Variants of a minibinder against cysteine dioxygenase

The target is a bacterial cysteine dioxygenase.

Target sequence: MAYDLDQFVSDCRAILKRDGGPNGREQVRQKLEQLLSNRDFVEEYCGDQVPRGLKLLYEDPELGFQVLAHINDKARVSPPHDHGASWAIYGQASHYTDMVEWEREDNGADPAKAKLKPVKKYRLLPGHAGIYQDGTIHSIDYPDHARFVRVTGTNLDKINRVRFDLASGKVEQMTPQQAT

Starting binder sequence: VTFQEMRYDVYEQFSDEYDELFKAKSDEEFKALLKKYKDEIKDYMKNKYGYDADLDADGENAITKSEFLNYYYLFV

Co-folded model of the target and the binder:
Amino acid sequence: MAYDLDQFVSDCRAILKRDGGPNGREQVRQKLEQLLSNRDFVEEYCGDQVPRGLKLLYEDPELGFQVLAHINDKARVSPPHDHGASWAIYGQASHYTDMVEWEREDNGADPAKAKLKPVKKYRLLPGHAGIYQDGTIHSIDYPDHARFVRVTGTNLDKINRVRFDLASGKVEQMTPQQAT
Amino acid sequence: VTFQEMRYDVYEQFSDEYDELFKAKSDEEFKALLKKYKDEIKDYMKNKYGYDADLDADGENAITKSEFLNYYYLFV
């Protein structure tokens, strides 16, 4: 039997319940790569017939982690931001995503201003997954029709996050959403 | 449909307009662009999702660029 979504989310629950830290997250990343090697999964959830959108595939009722399919039509640059206290794992299903990690170069004298330096760049290819650990400042860049699966430690709308404007140096808080 | 899912779809539908709004270099430019686009964005959210977006472009309750990015933009 090929490794499917139900097996994946069951494994994520078991792994993260036992070890929610960096080692557990690395095991989840490896399982996500195993899931993405299943061509039936990729076709069903990320294939050409899947309508555009962000699709919540699973939300764990106890641990709160989410599995999301990103079925993109349009190319996008997502500007530098963090995930606050959450981590995120990105697994590529089709095309690619260019991933960048940033670090602050400023001394923090003005909390509303930051100067960012790129410190890691890589291209995420189909079947492969990467991790942004909690607090990591990152940006992504993907072409038209890129498709990926994201596993987040929680619903990112429910936590504080920070965004960064490279041109102005402005640092702004992203407060929790009041979604109904 | 979750709030994440709705905002993602709205961005995909209005990606050109969102890119202009994101790139606005002044409060005046942002306000002018929002005034130009707000009705079609609001109509789309209302008609497809039943969501009443608060996208006032002028007056006492006008949304700022910072508020727009916080509430109506999904960073990925």

All structures and outcomes here are computed predictions, not experimental measurements.

The first design makes the change Glu5Met in helix 1 of the starting binder, which serves as the template, and predicted binding stays about the same. Glu5 rests against target Leu54 and hydrogen-bonds to the backbone of target Leu56. Methionine gives up that bond but touches both leucines, so nonpolar contact may make up the difference. The template keeps Glu5.

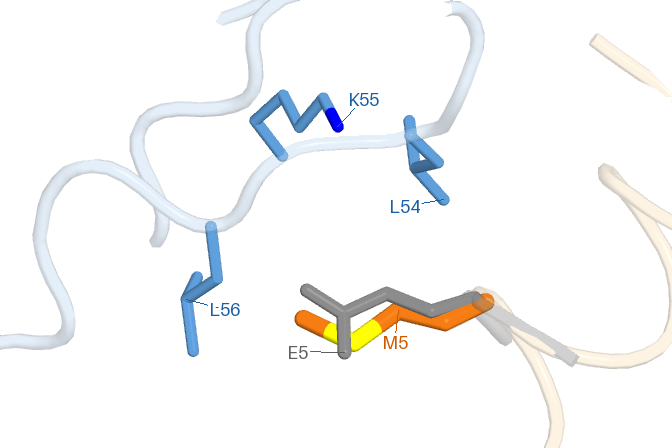
Glu5Met, with the old side chain in gray, the new one in orange and target Leu54, Lys55 and Leu56 in blue. These views use one predicted model apiece and draw its polar contacts as dashes; only those that persist from model to model count as bonds in the text.

Glu5Ala, at the same site, leaves predicted binding essentially unchanged. Alanine only grazes target Leu54 and cannot form the bond to Leu56, and binder Gln4 loses its hydrogen bond to target Asn155. The glutamate's contacts therefore seem to add little. The change is not kept.

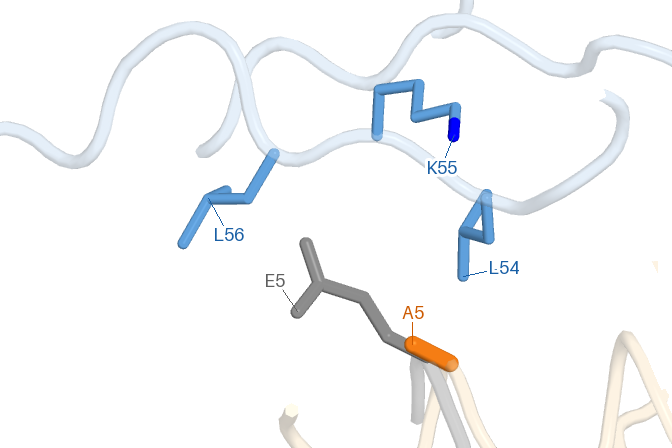
Glu5Ala beside target Leu54, Lys55 and Leu56.

Tyr8Asp, in helix 1, is predicted to diminish binding sharply. The tyrosine lies against target Gly53 and Leu54 and hydrogen-bonds to Asn72. With aspartate, the binder cannot be placed reliably, so the new contacts are unknown. A short, charged side chain probably cannot cover the surface that the ring does. Tyr8 stays.

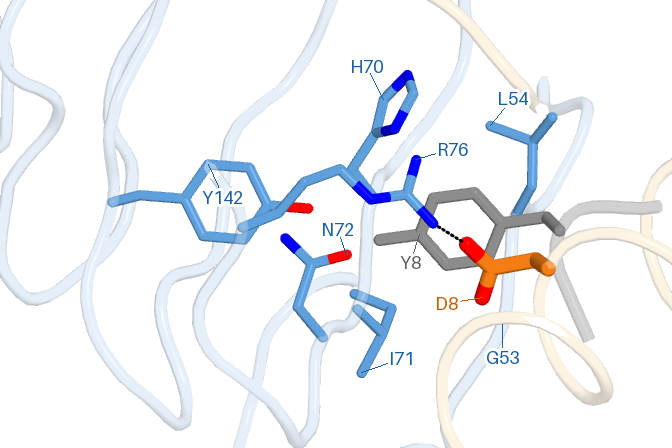
Tyr8Asp among target Gly53, Leu54, His70 and Asn72.

With Tyr44Leu, in helix 3, predicted binding holds about level. The tyrosine hydrogen-bonds to target Arg52, whereas leucine makes no lasting contact with the target. Binder Gln13 also loses its bond to that arginine, which suggests that both bonds are dispensable. The template is unchanged.

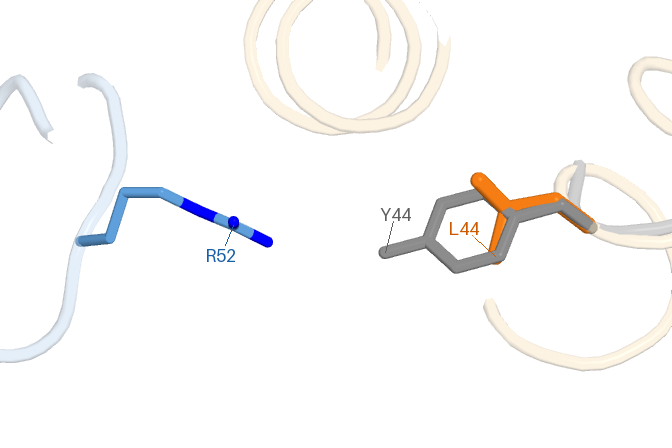
Tyr44Leu with target Arg52.

Glu12Arg, in helix 1, is predicted to diminish binding greatly. Glu12 sits against target Arg52, Asp73 and Lys74 and hydrogen-bonds to the backbone of Asp73 and Lys74. The nearby negative charge of Asp73 might seem to invite an arginine, but this design yields no trustworthy complex. A likely reason is that a carboxylate can accept hydrogen bonds from the backbone, while arginine cannot and may also repel target Arg52. Glu12 is retained.

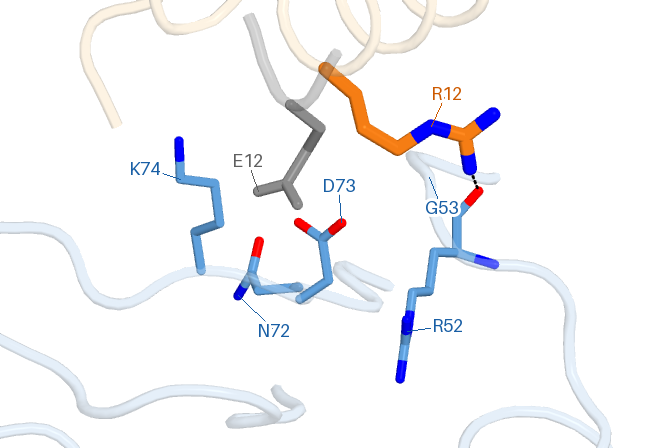
Glu12Arg near target Arg52, Asp73 and Lys74.

Glu5Tyr, in helix 1, is predicted to diminish binding by a wide margin. The glutamate meets target Leu54 and Leu56, but the modelled complex with tyrosine is too uncertain to read. Since methionine and alanine are tolerated, the trouble is probably fitting a bulky, rigid ring against this target strand. The template again keeps Glu5.

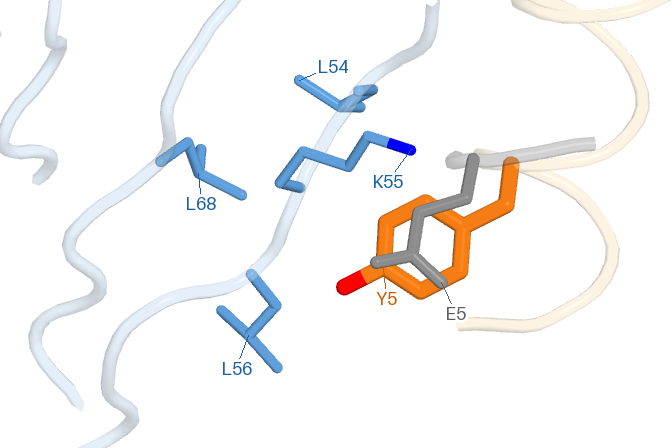
Glu5Tyr with target Leu54, Lys55, Leu56 and Leu68.

The helix 1 change Asp9Leu is predicted to diminish binding severely. Asp9 forms a salt bridge with target Arg52, and the leucine design settles into no dependable arrangement. Leucine is similar in shape but uncharged, so the charge pair appears to matter more than the hydrogen bonds that binder Tyr44 and Gln13 make to the same arginine. Asp9 stays.

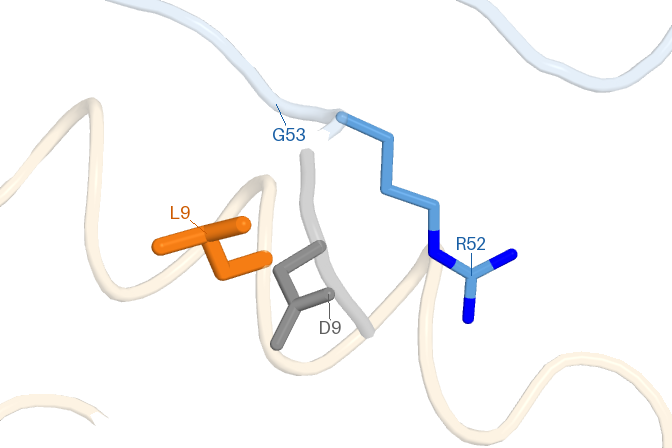
Asp9Leu next to target Arg52 and Gly53.

In helix 4, Asn70Tyr is predicted to diminish binding strongly. Asn70 hydrogen-bonds to the side chain and backbone of target Thr175 and, through its own backbone, to Gln177. Tyrosine instead bonds to the backbone of target Asp157 and leans on Asp157, Met174, Thr175 and Pro176. Elsewhere, binder Ser66 loses its bonds to target Arg163, and binder Arg7 comes near the like-charged target Arg161. The larger ring may shift the binder at a cost that its new contacts do not repay. Asn70 remains.

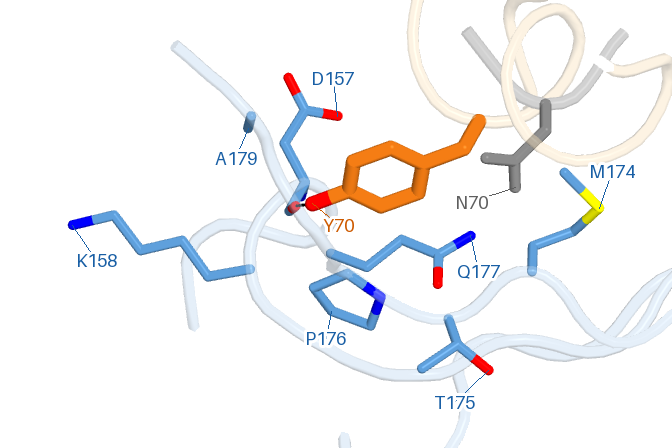
Asn70Tyr with target Asp157, Met174, Thr175, Pro176 and Gln177.

Phe75Ile, in the binder's C-terminal loop, makes little difference to predicted binding. Phenylalanine touches target Pro79, His81, Arg163 and Met174, and isoleucine keeps all of these except Arg163. An aromatic ring thus seems unnecessary here. The change is not carried forward.

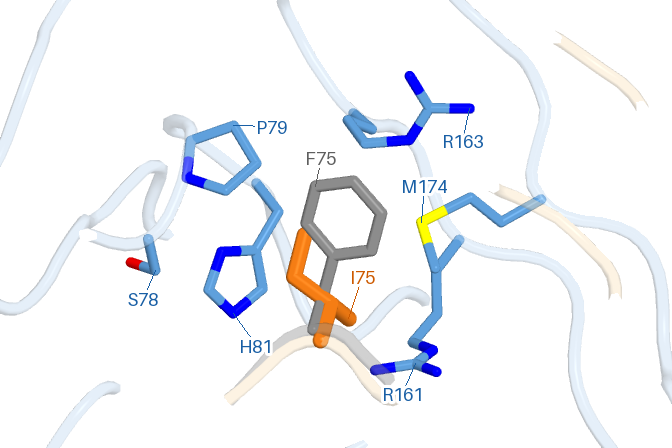
Phe75Ile among target Pro79, His81, Arg163 and Met174.

Phe75Asp, at the same loop position, is predicted to boost binding. Aspartate stays against target His81 and Met174 and adds salt bridges to Arg161 and Arg163, a positive patch that probably suits a carboxylate better than a hydrocarbon. Binder Phe22 and Tyr73 also come to rest on target Arg163, while binder Ser66 loses its bonds to it. This design becomes the template.

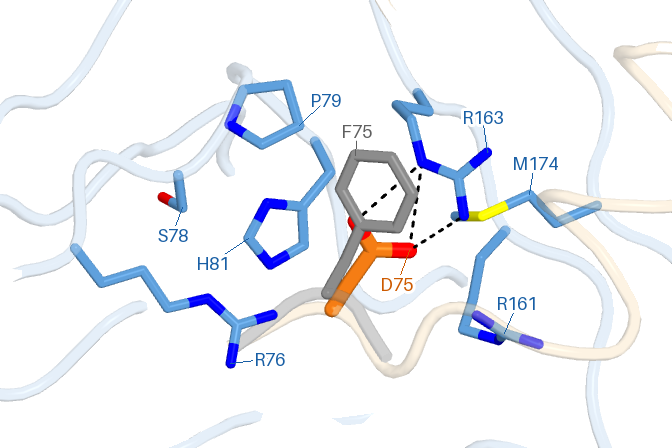
Phe75Asp among target His81, Arg161, Arg163 and Met174.

Against this template, Asp75Met is predicted to diminish binding. Methionine spreads over target Pro79, His81, Arg163 and Met174, and its backbone hydrogen-bonds to Arg150, but the salt bridges are gone. Broader packing apparently does not replace charge pairing. Asp75 is kept.

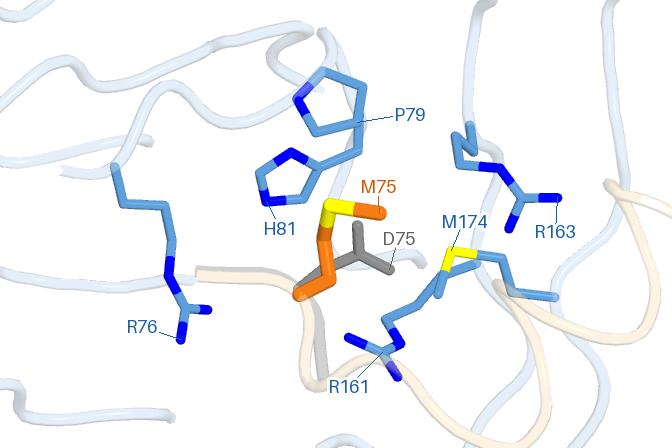
Asp75Met with target Pro79, His81, Arg161, Arg163 and Met174.

Back in helix 1, Tyr8Ile is predicted to diminish binding. In the current template, Tyr8 contacts target Gly53, Leu54 and His70 and hydrogen-bonds to His70, Asn72 and Tyr142. Isoleucine retains only the contact with Gly53 and Leu54. Together with the aspartate result, this suggests that the site favors both a nonpolar body and a far-reaching polar tip. Tyr8 remains.

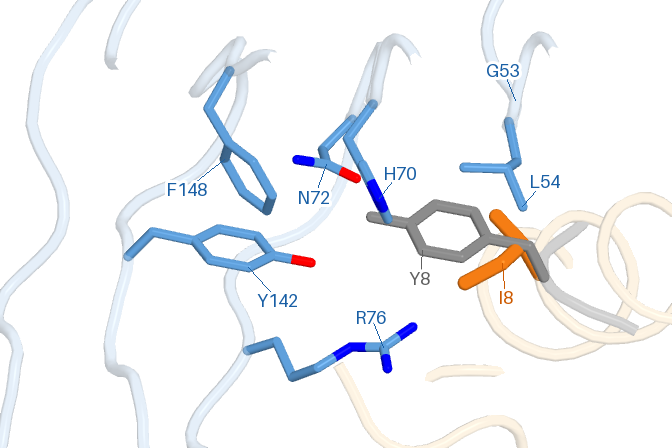
Tyr8Ile among target Gly53, Leu54, His70, Asn72 and Tyr142.

The loop change Asp75Thr is predicted to diminish binding. Threonine nestles against target Pro79, His81, Arg163 and Met174, and hydrogen-bonds to Arg163 and, through its own backbone, to Arg161. It is close to aspartate in size but forms no salt bridges, which again points to the negative charge as the useful feature. The template keeps Asp75.

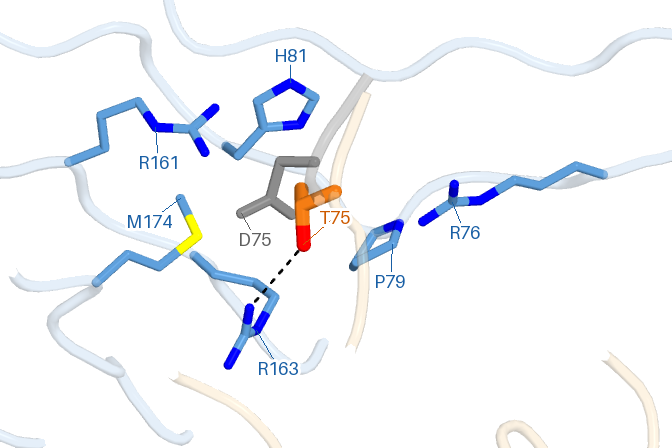
Asp75Thr with target Pro79, His81, Arg161, Arg163 and Met174.

At the binder's last residue, Val76Gln is predicted to diminish binding. Valine sits against target Arg76 and Ile140, with its backbone bonded to Tyr90. Glutamine keeps the Ile140 and Tyr90 contacts and adds hydrogen bonds to target His70, Arg76, His81 and Tyr142, but binder Tyr8 loses its hold on His70. The new bonds may not cover that loss and the cost of taking an amide out of water. Val76 stays.

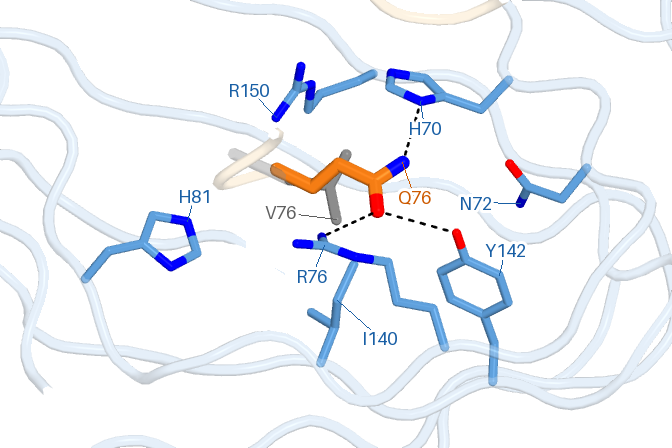
Val76Gln among target His70, Arg76, His81, Ile140 and Tyr142.

Tyr71Lys, in helix 4, is predicted to boost binding. Both side chains only brush target Gln177. Elsewhere, binder Val76 trades contact with target Arg76 for His70 and Phe148, binder Glu5 leaves target Leu54, and binder Tyr8 loses its bond to target His70. These contacts do not clearly explain the gain. The design, with Lys71 and Asp75, becomes the template.

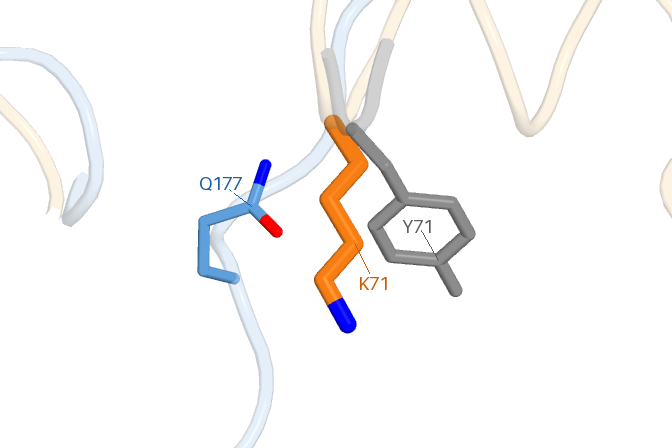
Tyr71Lys with target Gln177.

The helix 1 change Tyr11Gln is predicted to boost binding. Tyrosine lies against target Arg76 and hydrogen-bonds to it, whereas glutamine hardly reaches it. Along the helix, however, binder Glu5 regains target Leu54, binder Tyr8 recovers its bond to target His70, and binder Glu12 gains a salt bridge with target Arg52. The smaller side chain may let its neighbors seat better. Gln11 is carried forward.

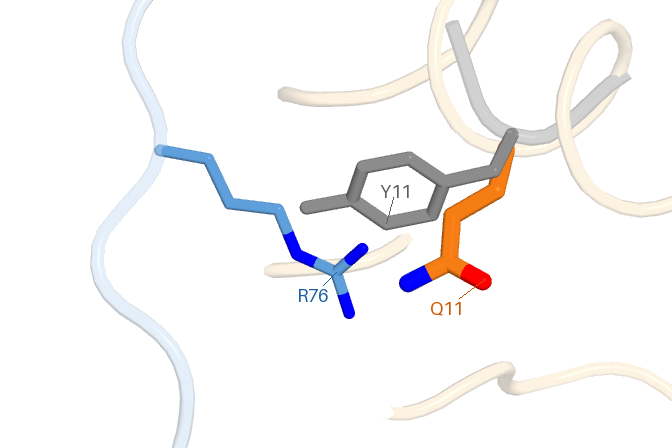
Tyr11Gln with target Arg76.

The best design overall is Tyr11Gln + Tyr71Lys + Phe75Asp, a combination predicted to boost binding greatly over the starting sequence, with a confidently modelled interface.

Final binder sequence: VTFQEMRYDVQEQFSDEYDELFKAKSDEEFKALLKKYKDEIKDYMKNKYGYDADLDADGENAITKSEFLNKYYLDV

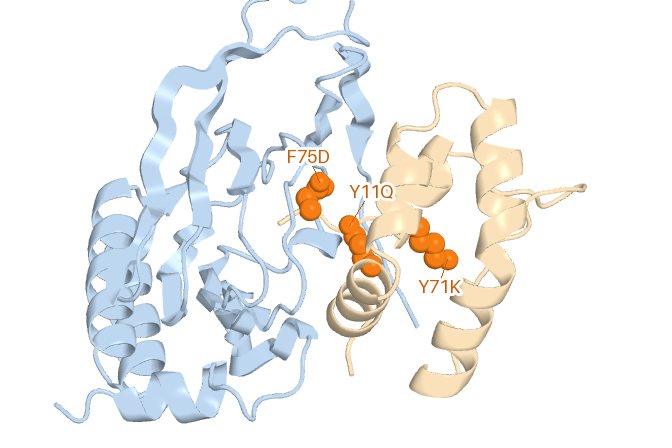
The final complex, with the target in pale blue, the binder in pale orange and the side chains from Tyr11Gln + Tyr71Lys + Phe75Asp as orange spheres.

The predictions favor a binder that holds this target through helix 1 and the C-terminal region. In helix 1, they favor tyrosine at position 8, reaching from target Gly53 and Leu54 to His70 and Asn72, aspartate at 9 for target Arg52, and glutamate at 12 for that arginine and the backbone of target Asp73 and Lys74. Near the C-terminus, they favor asparagine at 70 for target Thr175, a negative charge at 75 facing target Arg161 and Arg163, and a small nonpolar valine at 76 against target Ile140. Of the Asp75 salt bridges, the one to target Arg163 persists in the final design.

At the edge of the interface, glutamine at binder position 11 and lysine at 71 fare better than tyrosine despite little direct contact, while position 44 tolerates leucine and position 5 tolerates alanine or methionine. The predictions argue against tyrosine at 5 or 70, a shorter side chain at 8, leucine at 9, charge reversal at 12, a neutral residue at 75 and glutamine at 76, even where the replacement makes extra contacts.